Nanobody variants against a DUF4258 domain-containing protein

The target was a DUF4258 domain-containing protein from Betaproteobacteria, and the binder was a nanobody (VHH), numbered here sequentially along its chain.

Target sequence: MSKWSKQQYQRFIRETAKDCARVVFTAHAEQRMRLRGISHAMALEVLRKGLLRRTPEPNMRHGTMECRMEYYVAGRNLGVVSAVVEADPDLVVITAMEID

Starting nanobody: QVQLVESGGALVQPGGSLRLSCAASGFISSIGAMRWYRQAPGKEREWVAGITLAISFTSYEDSVEGRFTISRDDARNTVYLQMNSLKPEDTAVYYCAAVIRGAGPGGKNYWGQGTQVTVSS

The predicted pose of the binder on its target:
Amino acid sequence: MSKWSKQQYQRFIRETAKDCARVVFTAHAEQRMRLRGISHAMALEVLRKGLLRRTPEPNMRHGTMECRMEYYVAGRNLGVVSAVVEADPDLVVITAMEID
Amino acid sequence: QVQLVESGGALVQPGGSLRLSCAASGFISSIGAMRWYRQAPGKEREWVAGITLAISFTSYEDSVEGRFTISRDDARNTVYLQMNSLKPEDTAVYYCAAVIRGAGPGGKNYWGQGTQVTVSS
């Protein structure tokens, strides 16, 4: 199996997020973002410019790697959690939050 | 399904170069990523390089980065592994694998037959 480093996951996310058509927001993520005042533009900025400060975690139920990108946007430290599968063309955003 | 045929394996001297090919046929629209693996005698098969086809995202195992380059030719449905600055430690059977999109947990892979690369003085 492919074994990407944290830096390779980060690079993959940044490159994929350049094309907004490849960033898919789940209904769950949309709800969480509305409640937290996080726009799609803000989430995209986090994905494009952010850093993985935490080691990606496997989700064995879904066969995905869950990655949290972090970036300051509009004076807020925001996190965006996405599901990454090497063979699939899209990032699936699971949630977004403010990081304390 | 998907059939993969590797070619290009040979005996080369240390410091030499070699280009491997992996030609895909069959239901190739289902392929989301292509990978190269290698297996040296007495060792487990290890990942070497990969490319995510939708965005041409390339990735490499640490020991080959800077020496090996994965690339693609969509017109021929072929993926290449350019191997430069070869070392005896690169001696292995090299396998191509196709990773099928949307196959669920664990995925589904198709494998080629392998091609032998030997680096020896």
């Amino acid at each position: 199996m492919s074994k990407w480093s944290k830096q390779q996951y980060q690079r993959f996310i940044r490159e994929t997020a350049k094309d907004c058509a490849r960033v898919v927001f789940t209904a769950h993520a949309e709800q969480r973002m509305r409640l937290r005042g996080i726009s799609h533009a803000m989430a995209l900025e986090v994905l494009r410019k952010g850093l993985l400060r935490r080691t990606p975690e496997p989700n064995m139920r879904h066969g995905t790697m869950e990655c949290r990108m972090e970036y300051y946007v509009a004076g807020r430290n925001l996190g965006v959690v996405s599901a990454v599968v090497e063979a699939d063309p899209d990032l699936v955003v699971i949630t977004a939050m403010e990081i304390d | 399904q998907v059939q993969l045929v590797e070619s290009g394996g040979a005996l080369v001297q240390p410091g030499g170069s070699l280009r491997l090919s992996c030609a895909a046929s069959g239901f190739i629209s289902s392929i989301g990523a292509m990978r190269w693996y290698r297996q040296a005698p007495g060792k487990e098969r290890e990942w070497v390089a990969g490319i995510t086809l939708a965005i041409s995202f390339t990735s490499y195992e640490d020991s080959v980065e800077g020496r090996f380059t994965i690339s693609r030719d969509d017109a021929r449905n072929t993926v290449y592994l350019q191997m430069n600055s070869l070392k005896p430690e690169d001696t292995a059977v090299y396998y191509c694998a196709a990773v099928i999109r949307g196959a669920g947990p664990g995925g589904k892979n198709y494998w080629g037959q392998g091609t032998q690369v030997t680096v020896s003085s």

The site on the target comprised the N-terminal loop (M1 to W4), a helical surface (Q8, R11, F12, E15, T16, R22), strand residues (P58, G63 to M65, V84) and an acidic loop (V85 to P89). All structures and changes in binding were computed, and none was checked by experiment.

1. The first candidate carried R35N+T52W+R101A, one edit in each CDR. The starting design could not be placed reliably on the target, so the old residues' partners were unknown. The combination was predicted to be unfavorable for binding and was dropped. It removed two positive charges and added a bulky ring, but its placement was also uncertain, leaving the cause open.

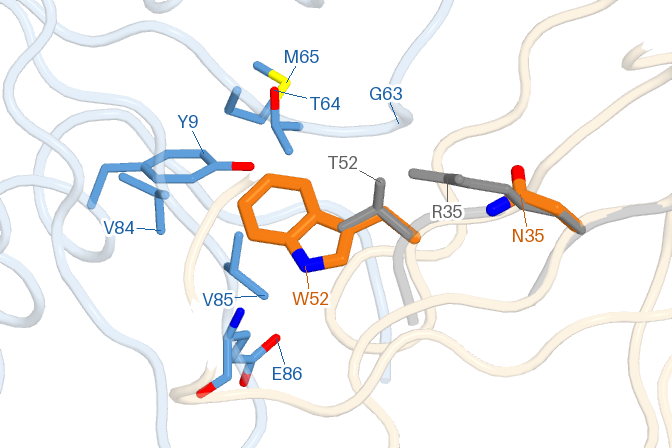
Binder edits T52W and R35N, with old side chains gray, new ones orange and target residues, including Y9, M65 and E86, blue. Throughout, dashed lines are the polar contacts of just the one model drawn; the description keeps to bonds found in a majority of the models.

2. T52V+T58W+R101W replaced three polar side chains of the starting design, none with known contacts, with hydrophobic ones. With these edits, the hold on the target was expected to weaken, and the start remained the current lead. The added nonpolar surface produced no dependable binding mode.

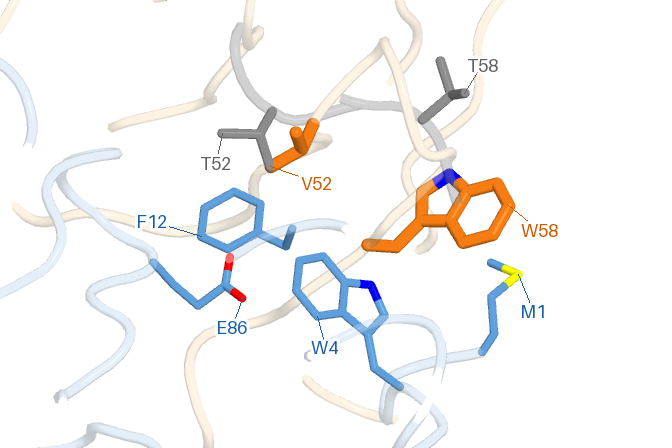
Binder edits T52V and T58W with target M1, W4, F12 and E86.

3. F57L exchanged a CDR2 aromatic ring, its partners likewise undefined, for a smaller branched side chain. This single edit weakened predicted binding and was set aside. The ring may have offered something leucine could not, though neither model was firm enough to show what.

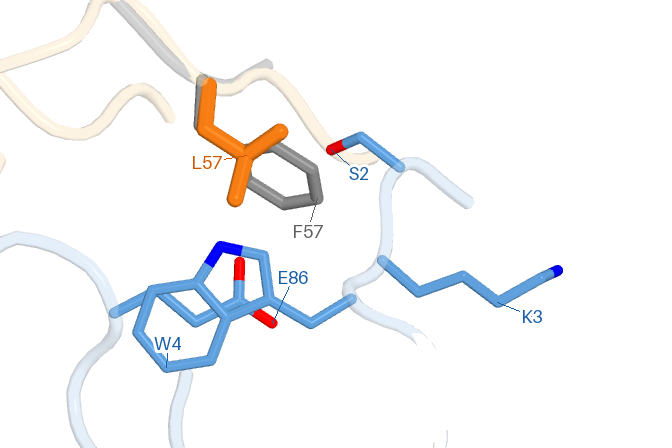
Binder edit F57L with target S2, K3, W4 and E86.

4. A33G+I55R+P105I removed a methyl group in CDR1, added a charge in CDR2 and replaced a CDR3 proline, again at positions without assignable contacts. The set seemed to diminish computed affinity and was not kept. The complex remained too uncertain to explain why.

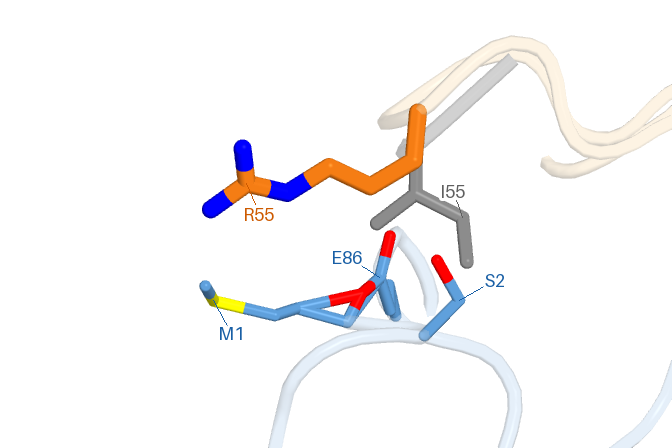
Binder edit I55R with target M1, S2 and E86.

5. I28T+I100L+N109T changed one CDR1 and two CDR3 residues whose starting contacts were unknown. It was predicted to be favorable for binding and became the current lead. The nanobody now took up a defined position, yet its L100 only grazed target A87, and T28 and T109 made no persistent contact. An indirect effect on loop shape was plausible, but no single edit could be credited.

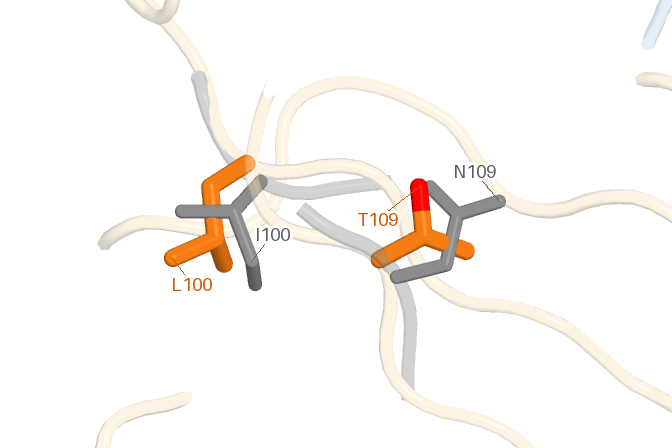
Binder edits I100L and N109T, with no target residue near enough to be drawn.

6. F57M+V99I altered two packing residues of the new lead: F57 lay against target W4, R11, F12 and E15, and V99 against target A87. With both applied, binding was expected to weaken sharply, and the pair was discarded. The model no longer settled on an orientation. Methionine, like leucine earlier, may have been a poor substitute for a flat ring, although the extra bulk of I99 could also have mattered.

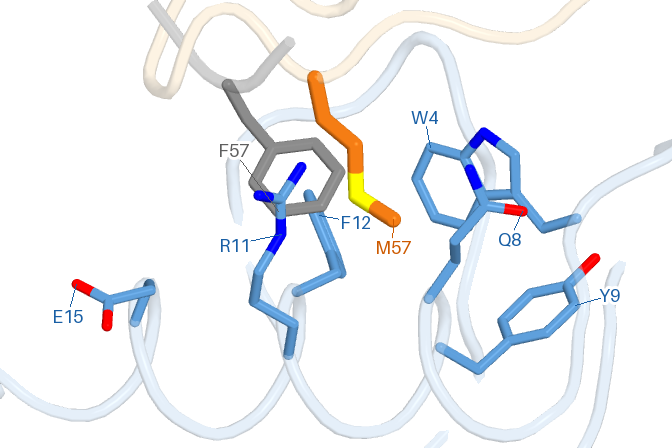
Binder edit F57M with target W4, Q8, Y9, R11, F12 and E15.

7. P105L replaced the CDR3 proline that rested on target G63. This edit strengthened predicted binding and was carried forward. L105 packed against target G63, T64 and M65 and formed a main-chain hydrogen bond with the backbone of G63. Elsewhere, binder G102 gained a backbone hydrogen bond to target D88, while binder R35 and W47 lost their hydrogen bonds to target S2. Unlike proline, leucine has an amide hydrogen and a freer backbone, which probably helped the loop lie along the strand.

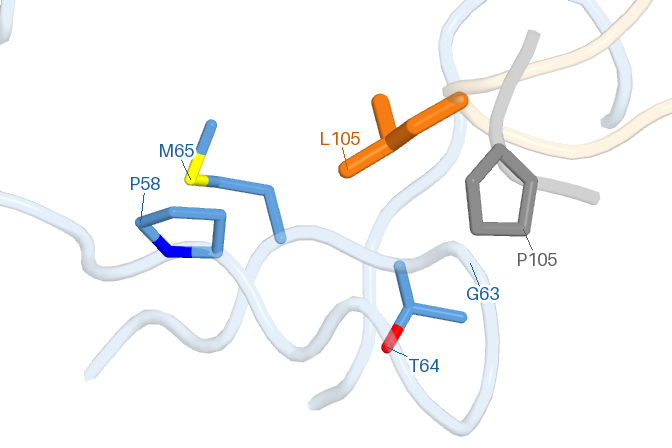
Binder edit P105L with target P58, G63, T64 and M65.

8. I55W enlarged a CDR2 side chain that sat among target F12, R22 and P89. It seemed to diminish computed affinity greatly, so isoleucine stayed. No reliable complex emerged, and the indole was probably too large for the space between the helical surface and the loop.

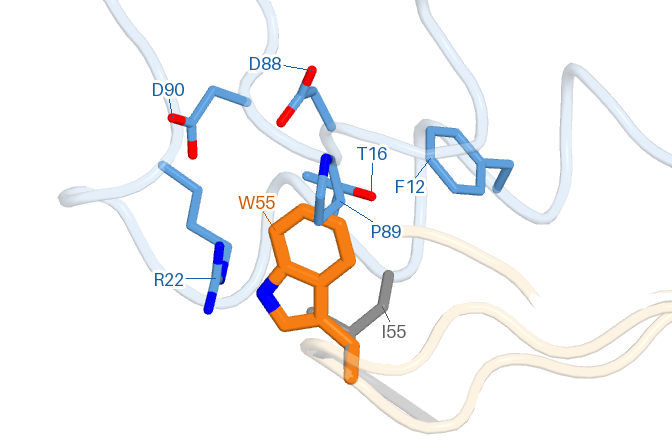
Binder edit I55W with target F12, T16, R22, D88, P89 and D90.

9. F57Y+R101H added a hydroxyl to the ring contacting target W4, R11, F12 and E15, and replaced the arginine that formed a salt bridge with target D88. The pair was predicted to be strongly unfavorable and was dropped. Its placement was uncertain. Histidine, shorter and mostly uncharged, would be unlikely to keep the salt bridge, and the hydroxyl may have been costly to bury, but these effects could not be separated.

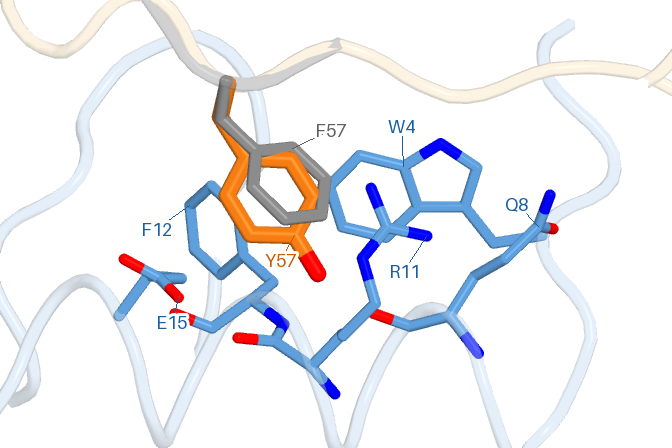
Binder edit F57Y with target W4, Q8, R11, F12 and E15.

10. A54E+L105S put polar side chains where A54 had touched target P89 and L105 had covered target G63 to M65. With these edits, binding was expected to fall steeply, and the current lead stood. No new contacts could be trusted. Glutamate may have been repelled by the acidic loop, while serine would have offered the strand less packing surface.

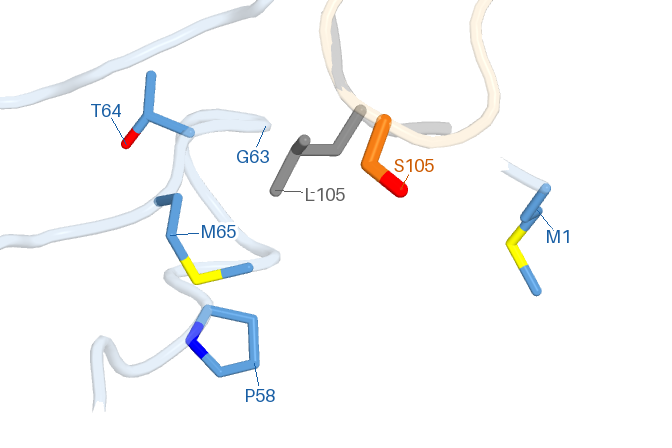
Binder edit L105S with target M1, P58, G63, T64 and M65.

11. R35N+F57K+T58Q changed the arginine paired with target E86, the ring beside target W4 and F12, and a threonine with a backbone hydrogen bond to target R11. The triple edit greatly weakened predicted binding and was not retained. The binding mode became undefined. Losing the salt bridge, or putting lysine in an aromatic patch near target R11, could each have been responsible.

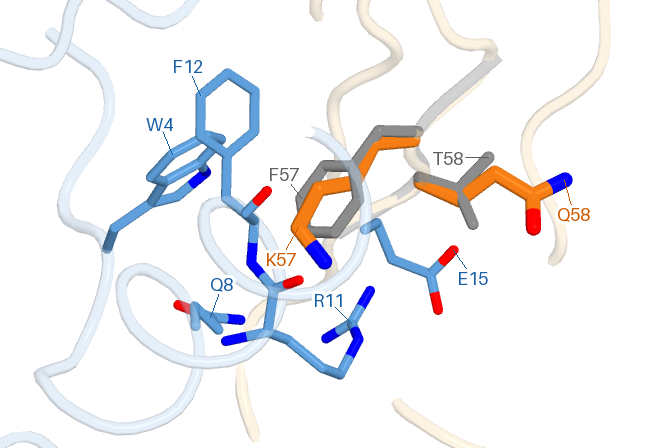
Binder edits F57K and T58Q with target W4, Q8, R11, F12 and E15.

12. I55G+V99K removed the side chain touching target F12, R22 and P89, and introduced a charge where valine met target A87. It seemed to reduce computed affinity severely and was set aside. The model gave no dependable geometry, but an empty space at 55 and a poorly accommodated lysine at 99 were both plausible causes.

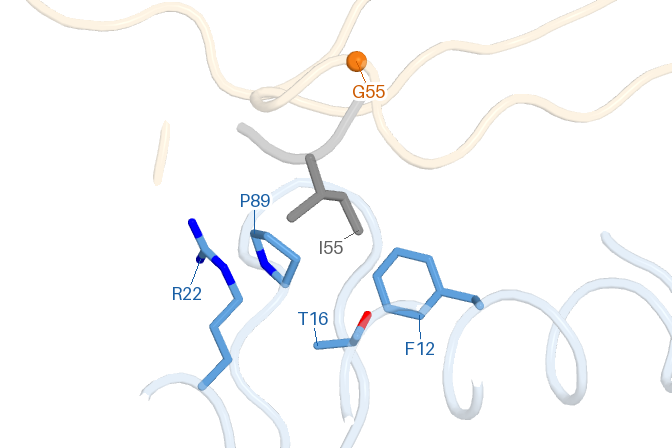
Binder edit I55G, from I55G+V99K, with target F12, T16, R22 and P89.

13. I55G alone removed the same side chain from beside target F12, R22 and P89, leaving binder V99 intact. It was predicted to be highly unfavorable and was also rejected. The defined placement was thus lost even without V99K. Taken with I55W, this suggested a need for a medium-sized hydrophobic side chain, though glycine may also have loosened CDR2.

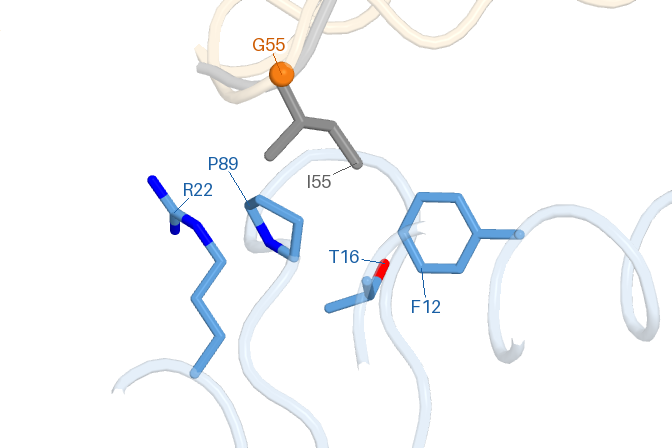
Binder edit I55G alone with target F12, T16, R22 and P89.

14. A54L+R101M+G102R changed three residues facing the acidic loop: A54 touched target P89, while R101 and G102 held target D88 by a salt bridge and a backbone hydrogen bond, respectively. With all three applied, binding was expected to weaken greatly, and the current lead was kept. The candidate could not be placed reliably. Moving the arginine by one position may have misdirected its charge, and bulk at 54 or 102 may have crowded the loop.

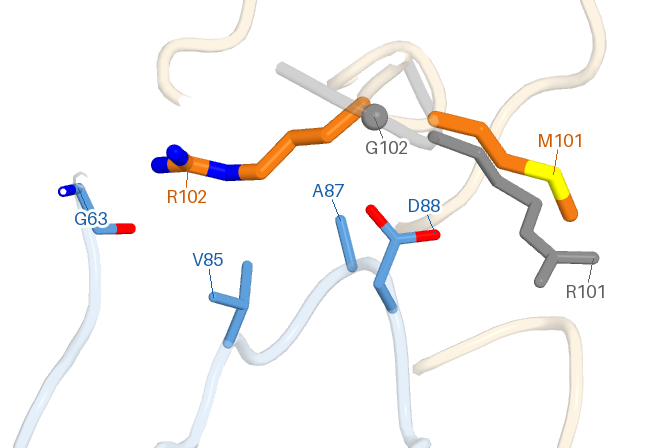
Binder edits R101M and G102R with target G63, V85, A87 and D88.

15. T28I+L53I restored the starting residue at 28 and swapped a CDR2 leucine for its isomer; neither old residue touched the target consistently. The pair strengthened predicted binding and became the current lead. Neither isoleucine made a lasting contact, but nearby residues shifted. Binder I55 gained packing against target E15 and T16. Binder T52 now packed against target E86, giving up a hydrogen bond to its backbone and contacts with target F12 and P89. CDR2 may have been reseated, although the two edits were not separated.

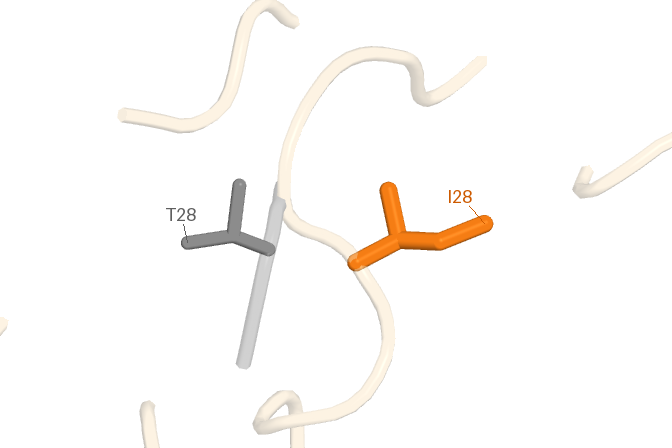
Binder edit T28I, with no target residue near enough to be drawn.

16. G32F placed a large ring at a CDR1 glycine that only brushed target A87. It seemed to diminish computed affinity drastically and was dropped. No convincing complex remained, suggesting that there was little room here or that the loop needed glycine's backbone freedom.

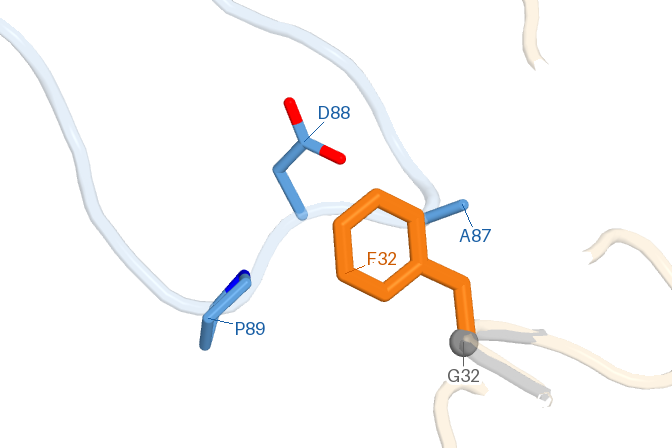
Binder edit G32F with target A87, D88 and P89.

The best design overall was candidate 15, which differed from the start by L53I+I100L+P105L+N109T. It had a confidently modelled interface and was predicted to bind far better than the start.

Final nanobody: QVQLVESGGALVQPGGSLRLSCAASGFISSIGAMRWYRQAPGKEREWVAGITIAISFTSYEDSVEGRFTISRDDARNTVYLQMNSLKPEDTAVYYCAAVLRGAGLGGKTYWGQGTQVTVSS

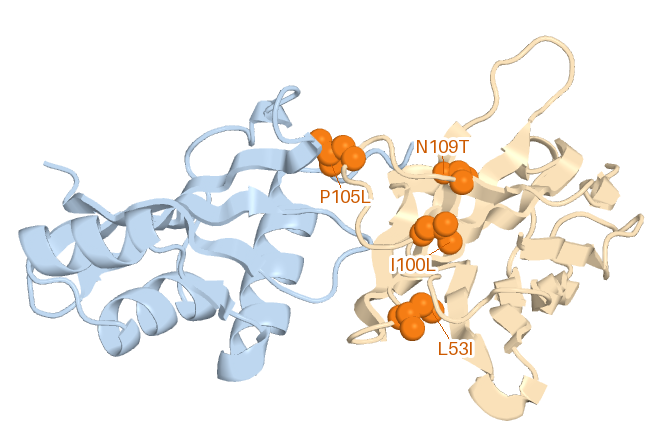
The whole final complex, with the target pale blue, the binder pale orange and side chains that differ from the start as orange spheres.

The predictions favored a binder that covered the target's helical surface with CDR2: phenylalanine at 57 against target W4, R11, F12 and E15, and isoleucine at 55 against target F12, E15, T16 and R22. Hydrogen bonds bordered this patch, from binder T58, S59 and Y60 to target R11, W4 and Q8, respectively, while framework Y37 and W47 held the target's N-terminal loop.

At the acidic loop, the favored design paired binder R35 with target E86 and presented compact residues: A33 and V99 against target A87, A54 against target P89, and G102 at target D88. Binder R101 was worth keeping, though it was never edited alone and its salt bridge was not among the final contacts. At the strand, the models preferred leucine to proline at binder position 105, with wider packing and a backbone hydrogen bond.

The clearest predicted liabilities were a bulky ring at 32, glycine or tryptophan at 55, and leucine at 57. Combined edits also argued, less directly, against other replacements at 57, larger residues at 54, 99 and 102, and removing the arginines at 35 and 101.